A tryptophan lies at one end of this binding site, on a helical surface where isoleucines and small residues sit among arginines. The target is a DUF2493 domain-containing protein from Actinomycetes, possibly a single domain of it, and the binder is a 69-residue minibinder with two helices.

Target sequence: MNPQESKRLRVLVTGSRSWTDIGEIREALRPYRSQGATLVHGDARGADRIAAGIWRAWGERDEPHPADWERHGRAAGFSRNQEMVDLGADVCLAFIRDHSAGASHAAGVATAAGIPVHRHERTSHRAIERSRV

Starting binder: SVPEAFRRLKKALKKFLEASQRFSDSARRARRNPGSRGDRRQAREDRRAFERAFRGVARALSEFEKAEQ

All structures and binding outcomes here are computed predictions, with no assay behind them. Each candidate is made from the current lead, initially the starting binder, and compared with it. Mutations always refer to the binder.

## Candidate 1

When L9G, A58G and E68M are introduced, the predicted complex is far weaker, and none is kept. In the lead, Leu9 grazes the target's Ile22, Ala58 rests on its Ala57, and Glu68 forms a salt bridge with its Arg26. The model cannot place the mutant reliably. Glycines tend to loosen helices and methionine cannot pair with a charge, so any of these changes could contribute.

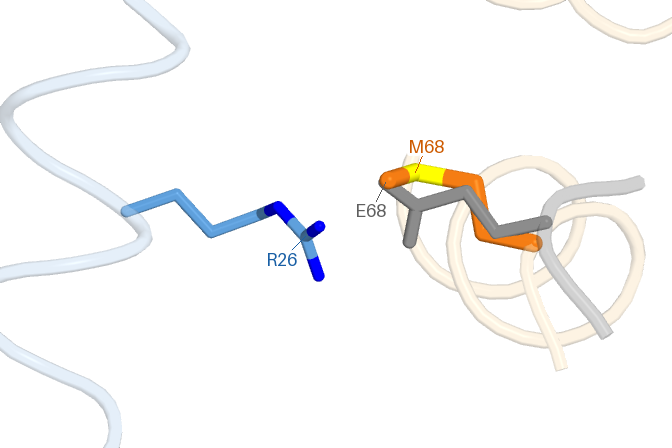
E68M laid onto the earlier design's pose near target Arg26, with the old side chain gray, the new one orange and the target's residues blue. Dashes in these pictures mark polar contacts in a single prediction; some don't hold up in repeat predictions, and the text doesn't count them.

## Candidate 2

My read on Q21E, F54Q and E65D is a probable large loss in predicted affinity, so the lead stands. Its Gln21 hydrogen-bonds to target Arg49, and Phe54 lies against target Arg56 and Ala57. Glu65 pairs with the target's Arg26 and Arg33 and hydrogen-bonds to its tryptophan, Trp58. No dependable pose emerges with all these positions disturbed, and their effects cannot be separated.

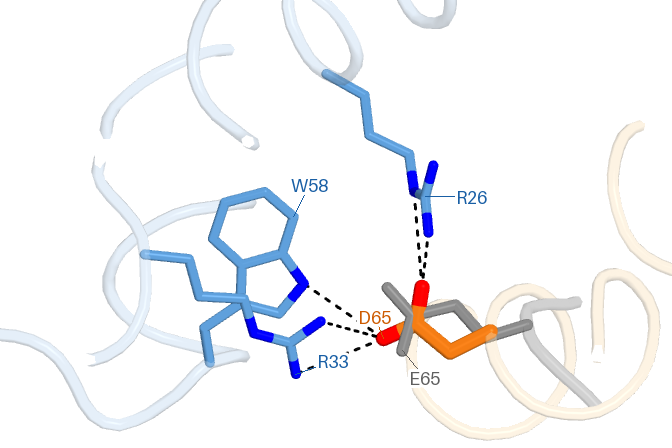
E65D with target Arg26, Arg33 and Trp58.

## Candidate 3

There is reason to expect that E65D with E68Q makes binding much weaker, and the pair is dropped. The mutant's placement is uncertain. Aspartate keeps the charge of Glu65 but may be too short to reach target Arg33 and Trp58. Glutamine keeps the length of Glu68 but lacks the charge that pairs with target Arg26.

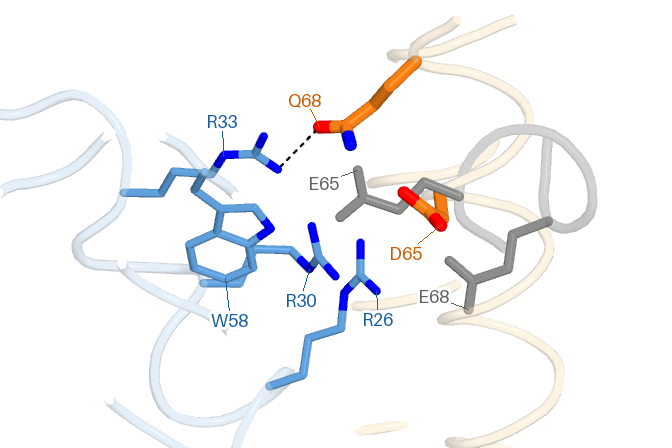
E65D and E68Q with target Arg26, Arg30, Arg33 and Trp58.

## Candidate 4

With R28A and E68P, the modelled complex is far weaker, and the lead is unchanged. Arg28 only brushes target Glu70, while Glu68 has its salt bridge to target Arg26. The mutant finds no convincing pose. Proline is the likelier culprit, since it removes that charge and can distort the end of the helix.

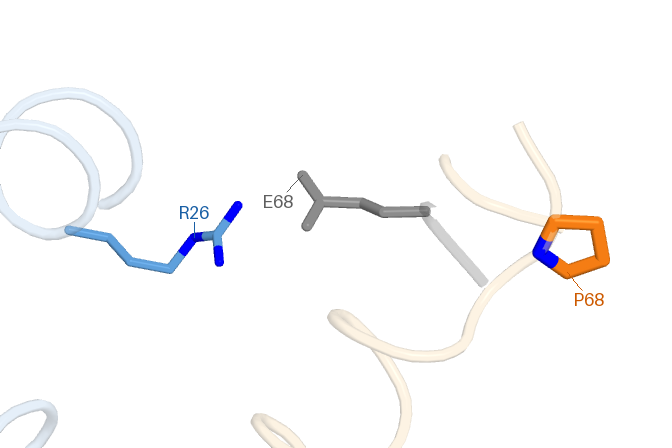
E68P laid onto the earlier design's pose near target Arg26.

## Candidate 5

I read F6V, F50V and F54M as a probable loss in predicted affinity, and they are set aside. In the lead, Phe6 covers target Ile22, Phe50 just reaches target Arg56, and Phe54 meets target Arg56 and Ala57. The replacements remain nonpolar but are smaller, which could leave gaps at the interface or between the binder's helices. The pose is too uncertain to tell.

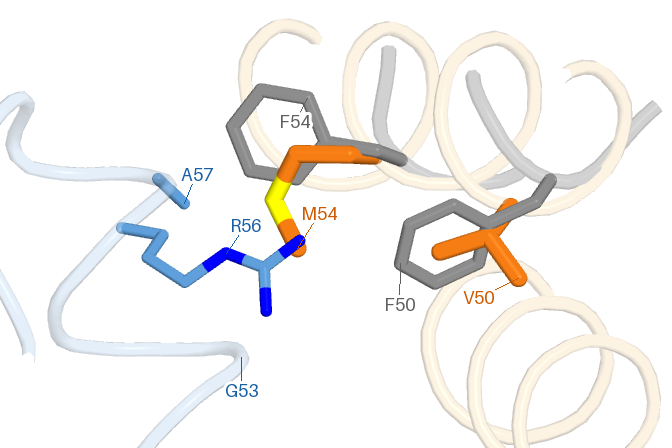
F54M and F50V with target Gly53, Arg56 and Ala57.

## Candidate 6

F64L is expected to make binding much stronger, and it becomes the current lead. Leucine lies against target Arg26, as phenylalanine did. The binder's Leu61 now reaches that arginine too, and its Glu68 no longer sits close to the like charge of target Glu27. An arginine's hydrocarbon stem offers a nonpolar surface, and the smaller leucine may let the helix settle against it more comfortably.

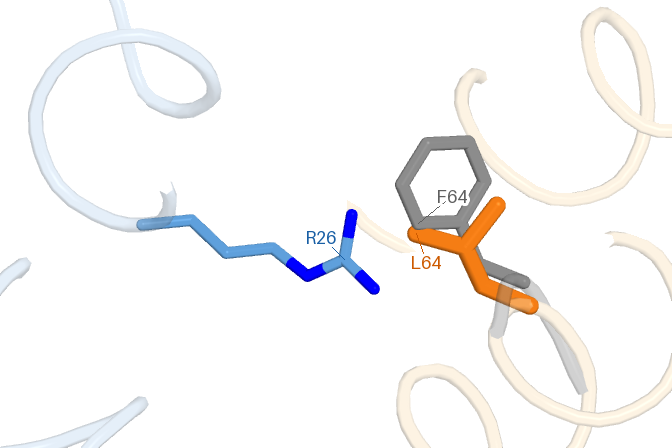
F64L with target Arg26.

## Candidate 7

When Q21D is introduced, the predicted complex is weaker, so Gln21 stays. Its hydrogen bond to target Arg49 gives way to salt bridges with target Arg45 and Arg49, plus some packing against Arg45. These apparently favorable contacts do not explain the loss. Aspartate's poor fit to helices, or the cost of stripping water from a charge, may outweigh them.

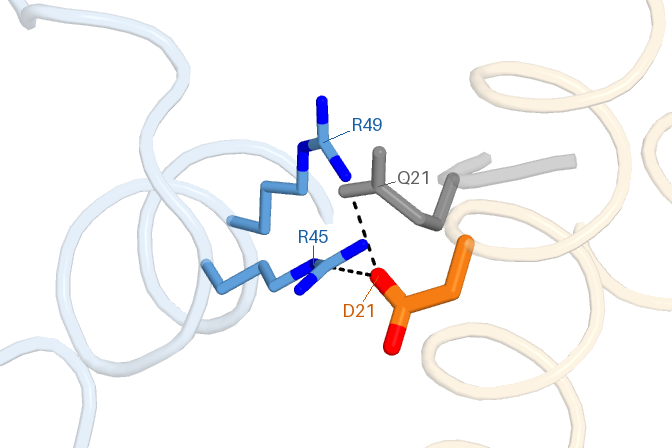
Q21D with target Arg45 and Arg49.

## Candidate 8

My read on F16L, A58M and L61P is a steep fall in predicted affinity, and none is retained. Phe16 covers target Gly53, Ala58 lightly meets target Ala57, and Leu61 nestles against the target's Arg26, Ala57 and Trp58. The mutant has no reliable pose. Proline could both bend the helix and remove central packing, though the smaller residue at 16 and the bulkier one at 58 may also matter.

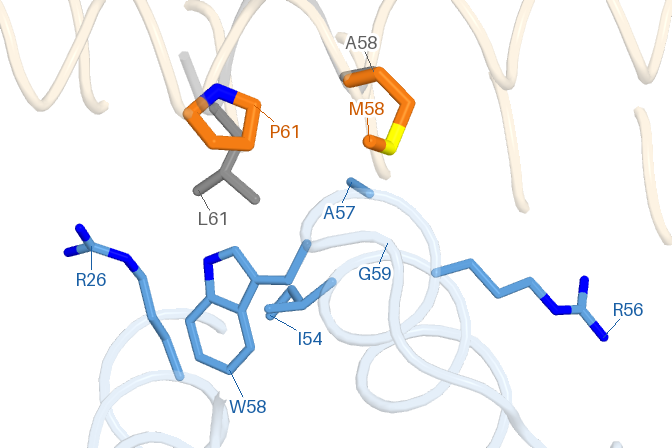
L61P and A58M laid onto the earlier design's pose near target Arg26, Ala57 and Trp58.

## Candidate 9

There is reason to expect that R28L leaves binding about as it is, and the lead keeps Arg28. Both side chains lie against target Glu70. The arginine makes no salt bridge there, which may be why its charge seems dispensable.

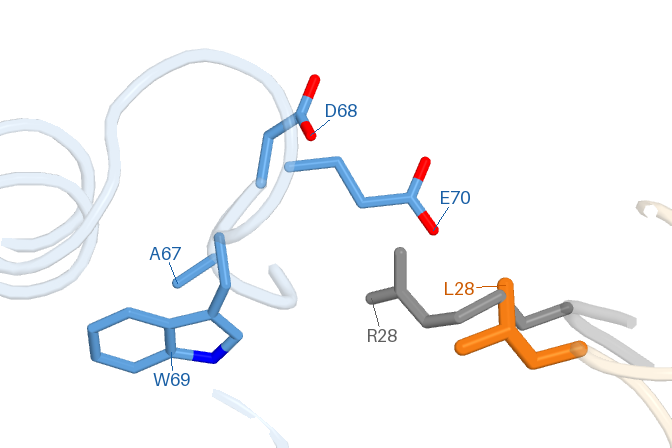
R28L with target Trp69 and Glu70.

## Candidate 10

With F6M and E65R, the computed complex is far weaker, and both are discarded. In the current lead, Phe6 rests on target Gly23, while Glu65 pairs with target Arg33 and hydrogen-bonds to target Trp58. The model finds no secure placement for the mutant. A positive charge facing Arg33 is a plausible cause, although the methionine's share is unknown.

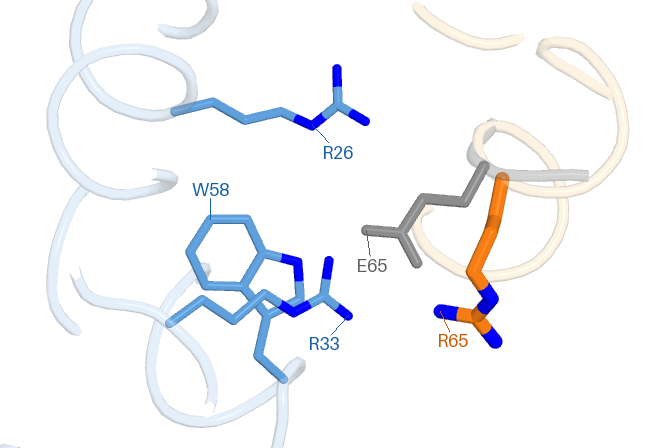
E65R laid onto the earlier design's pose near target Arg26, Arg33 and Trp58.

## Candidate 11

I read E65S as a probable large loss in predicted affinity, so Glu65 remains. This mutation alone leaves the binder without a dependable pose. Serine can hydrogen-bond, but it is short and neutral. It probably cannot replace a carboxylate that engages both Arg33 and the indole NH of Trp58 on the target.

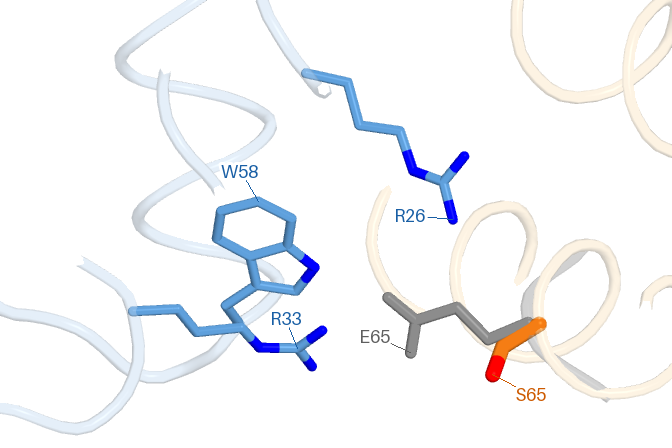
E65S laid onto the earlier design's pose near target Arg26, Arg33 and Trp58.

## Candidate 12

K10L, L17E and R28N together are expected to weaken binding greatly, and the lead holds. Lys10 lies along target Ile22, Leu17 against target Arg49 and Ile50, and Arg28 against target Glu70. The mutant cannot be positioned with confidence. Pressing a charge onto Ile50 could be costly despite the nearby arginine, but L17E is not tested alone.

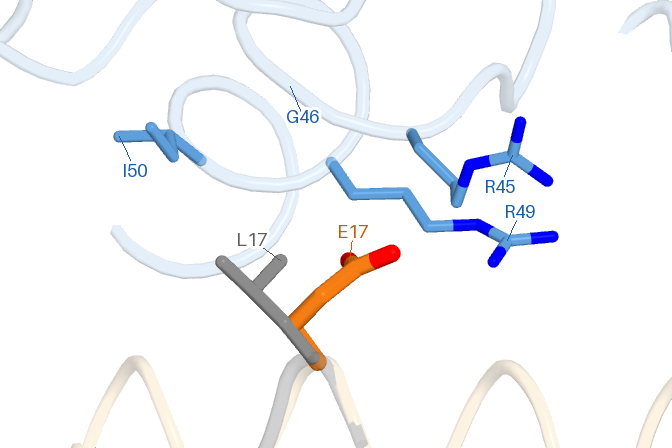
L17E laid onto the earlier design's pose near target Arg45, Arg49 and Ile50.

## Candidate 13

When R28A and E63N are introduced, the predicted complex is about as tight as before, and neither is adopted. Alanine gives up the contact of Arg28 with target Glu70, while position 63 has no persistent target contact in either form. Both positions appear peripheral, which supports suspecting the proline in candidate 4.

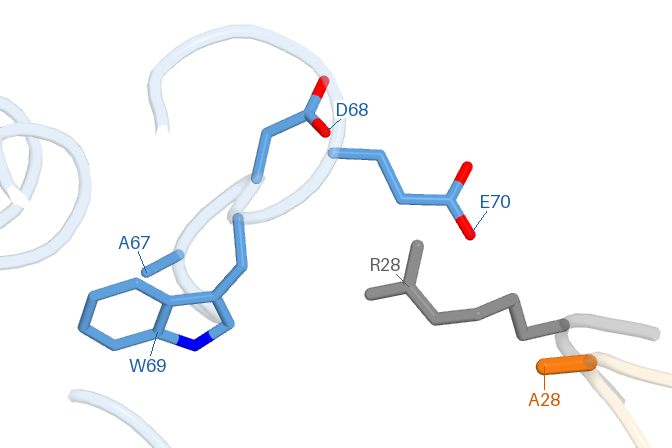
R28A with target Trp69 and Glu70.

## Candidate 14

My read on F16Y, S36N and F54H is a probable gain in predicted affinity, and all three enter the lead. Tyr16 still covers target Gly53 and adds a hydrogen bond to target Arg56. His54 stays against Arg56 but loses the phenylalanine's packing on target Ala57. Loop position 36 makes no lasting target contact before or after.

Elsewhere, the binder's Leu13 now meets target Ile50, and its Val57 meets target Ala57. Rings with polar groups may suit the surroundings of Arg56, but no single mutation can be credited.

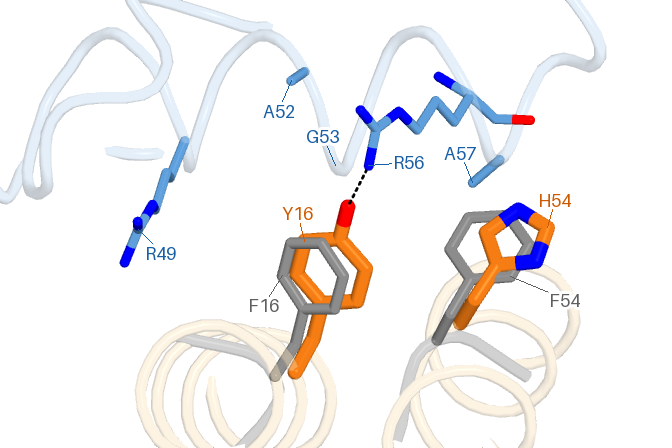
F16Y and F54H with target Gly53, Arg56 and Ala57.

## Candidate 15

There is reason to expect that R32N with L64D makes binding far weaker, and the pair is rejected. Arg32's packing and salt bridge with target Glu70 shrink to a hydrogen bond from asparagine. Asp64 trades leucine's packing against target Arg26 for a salt bridge. That new charge pair may not repay the lost nonpolar contact, or the weakened link to Glu70 may be responsible.

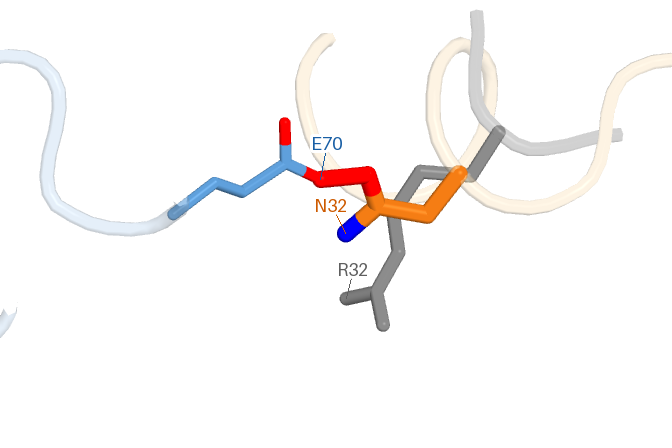
R32N with target Glu70.

## Candidate 16

With K10Q, the modelled complex is essentially no tighter or weaker, and Lys10 stays. Glutamine lies along target Ile22 as lysine does, and the binder's Leu9 also comes against that isoleucine. The contact at position 10 probably relies on the side chain's stem more than its charged tip.

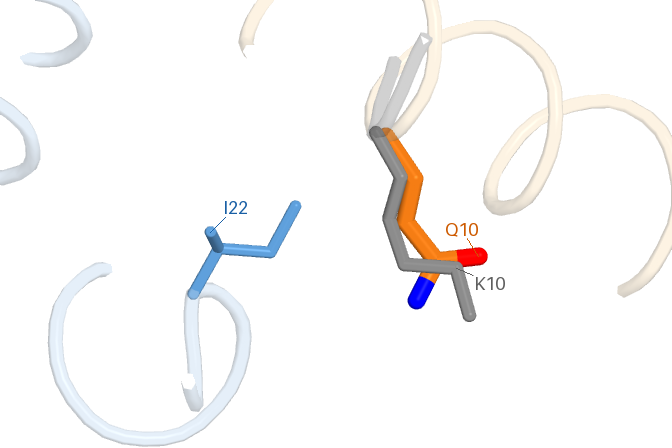
K10Q with target Ile22.

## Candidate 17

I read L13M with S20T as a probable gain in predicted affinity, and this becomes the current lead. Met13 keeps leucine's contact with target Ile22 but not with target Ile50. Thr20 sits against target Arg49, which serine only skims, and the binder's Leu61 loses contact with target Ala57. Threonine's extra methyl group or methionine's flexibility may improve the fit, but the mixed contact changes do not settle which.

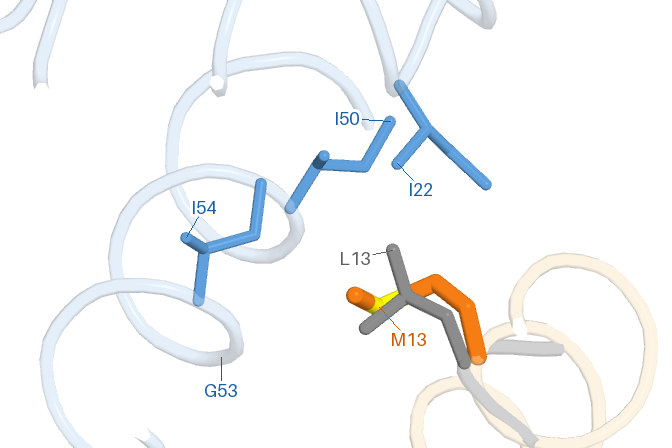
L13M with target Ile22, Ile50, Gly53 and Ile54.

## Candidate 18

E65K with E68Y is expected to make binding much weaker, so neither is carried forward. Lysine replaces the acidic partner of target Arg33 and Trp58 with a positive charge, and tyrosine cannot keep the salt bridge to target Arg26. No reliable pose results, consistent with this arginine-rich patch favoring acidic partners.

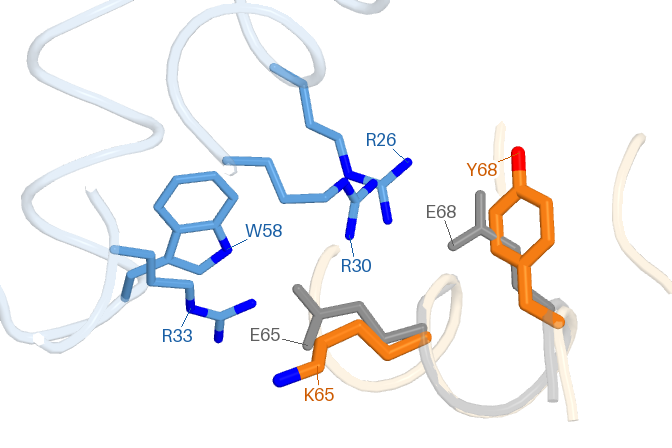
E68Y and E65K laid onto the earlier design's pose near target Arg26, Arg30, Arg33 and Trp58.

## The resulting design

Candidate 17 is the best design overall, carrying L13M, F16Y, S20T, S36N, F54H and F64L. It is predicted to bind far better than the starting binder, and its interface is modelled with confidence. In this complex, His54 hydrogen-bonds to the backbone of target Ala57, while Tyr16 covers target Gly53 without the earlier hydrogen bond to target Arg56.

Final binder: SVPEAFRRLKKAMKKYLEATQRFSDSARRARRNPGNRGDRRQAREDRRAFERAHRGVARALSELEKAEQ

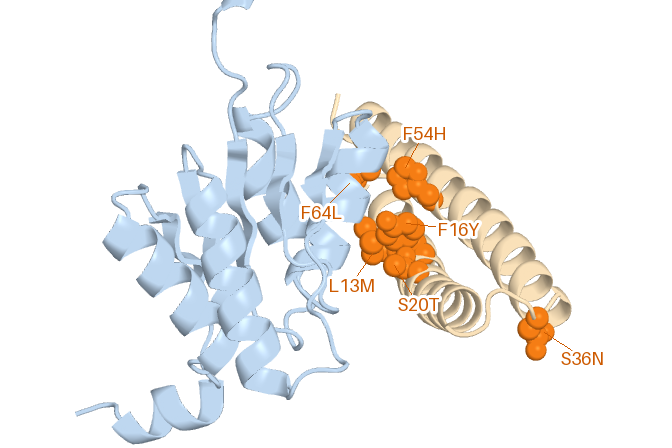
The whole final complex, with the target pale blue, the binder pale orange and the side chains that differ from the start as orange spheres.

## What this target wants

The predictions favor glutamate at binder position 65, facing the target's Arg33 and Trp58. Serine alone is very costly there, and every combination containing aspartate, arginine or lysine at 65 fares poorly. Glu68 appears worth keeping opposite target Arg26, although it is never changed alone. The stem of Arg26 is best served by nonpolar packing from Leu61 and Leu64, with leucine strongly preferred to phenylalanine at 64.

Along the first helix, the favored design sets Phe6 against target Gly23, Lys10 and Met13 against target Ile22, and Leu17 against target Arg49 and Ile50. Thr20 and neutral Gln21 also meet Arg49, and Arg32 pairs with target Glu70. Tyr16 and His54 bring rings with polar groups to target Gly53 and Arg56, beside the binder's small Ala58. The evidence for these choices comes mostly from combined mutations. Position 28 tolerates leucine or alanine, 63 asparagine and 10 glutamine.

The predictions argue against proline or glycine in the contacting helices and against positive charge at 65. They also discourage adding an acid simply because a target arginine is near: Asp21, and Asp64 in combination with R32N, form new salt bridges yet lower the predicted affinity.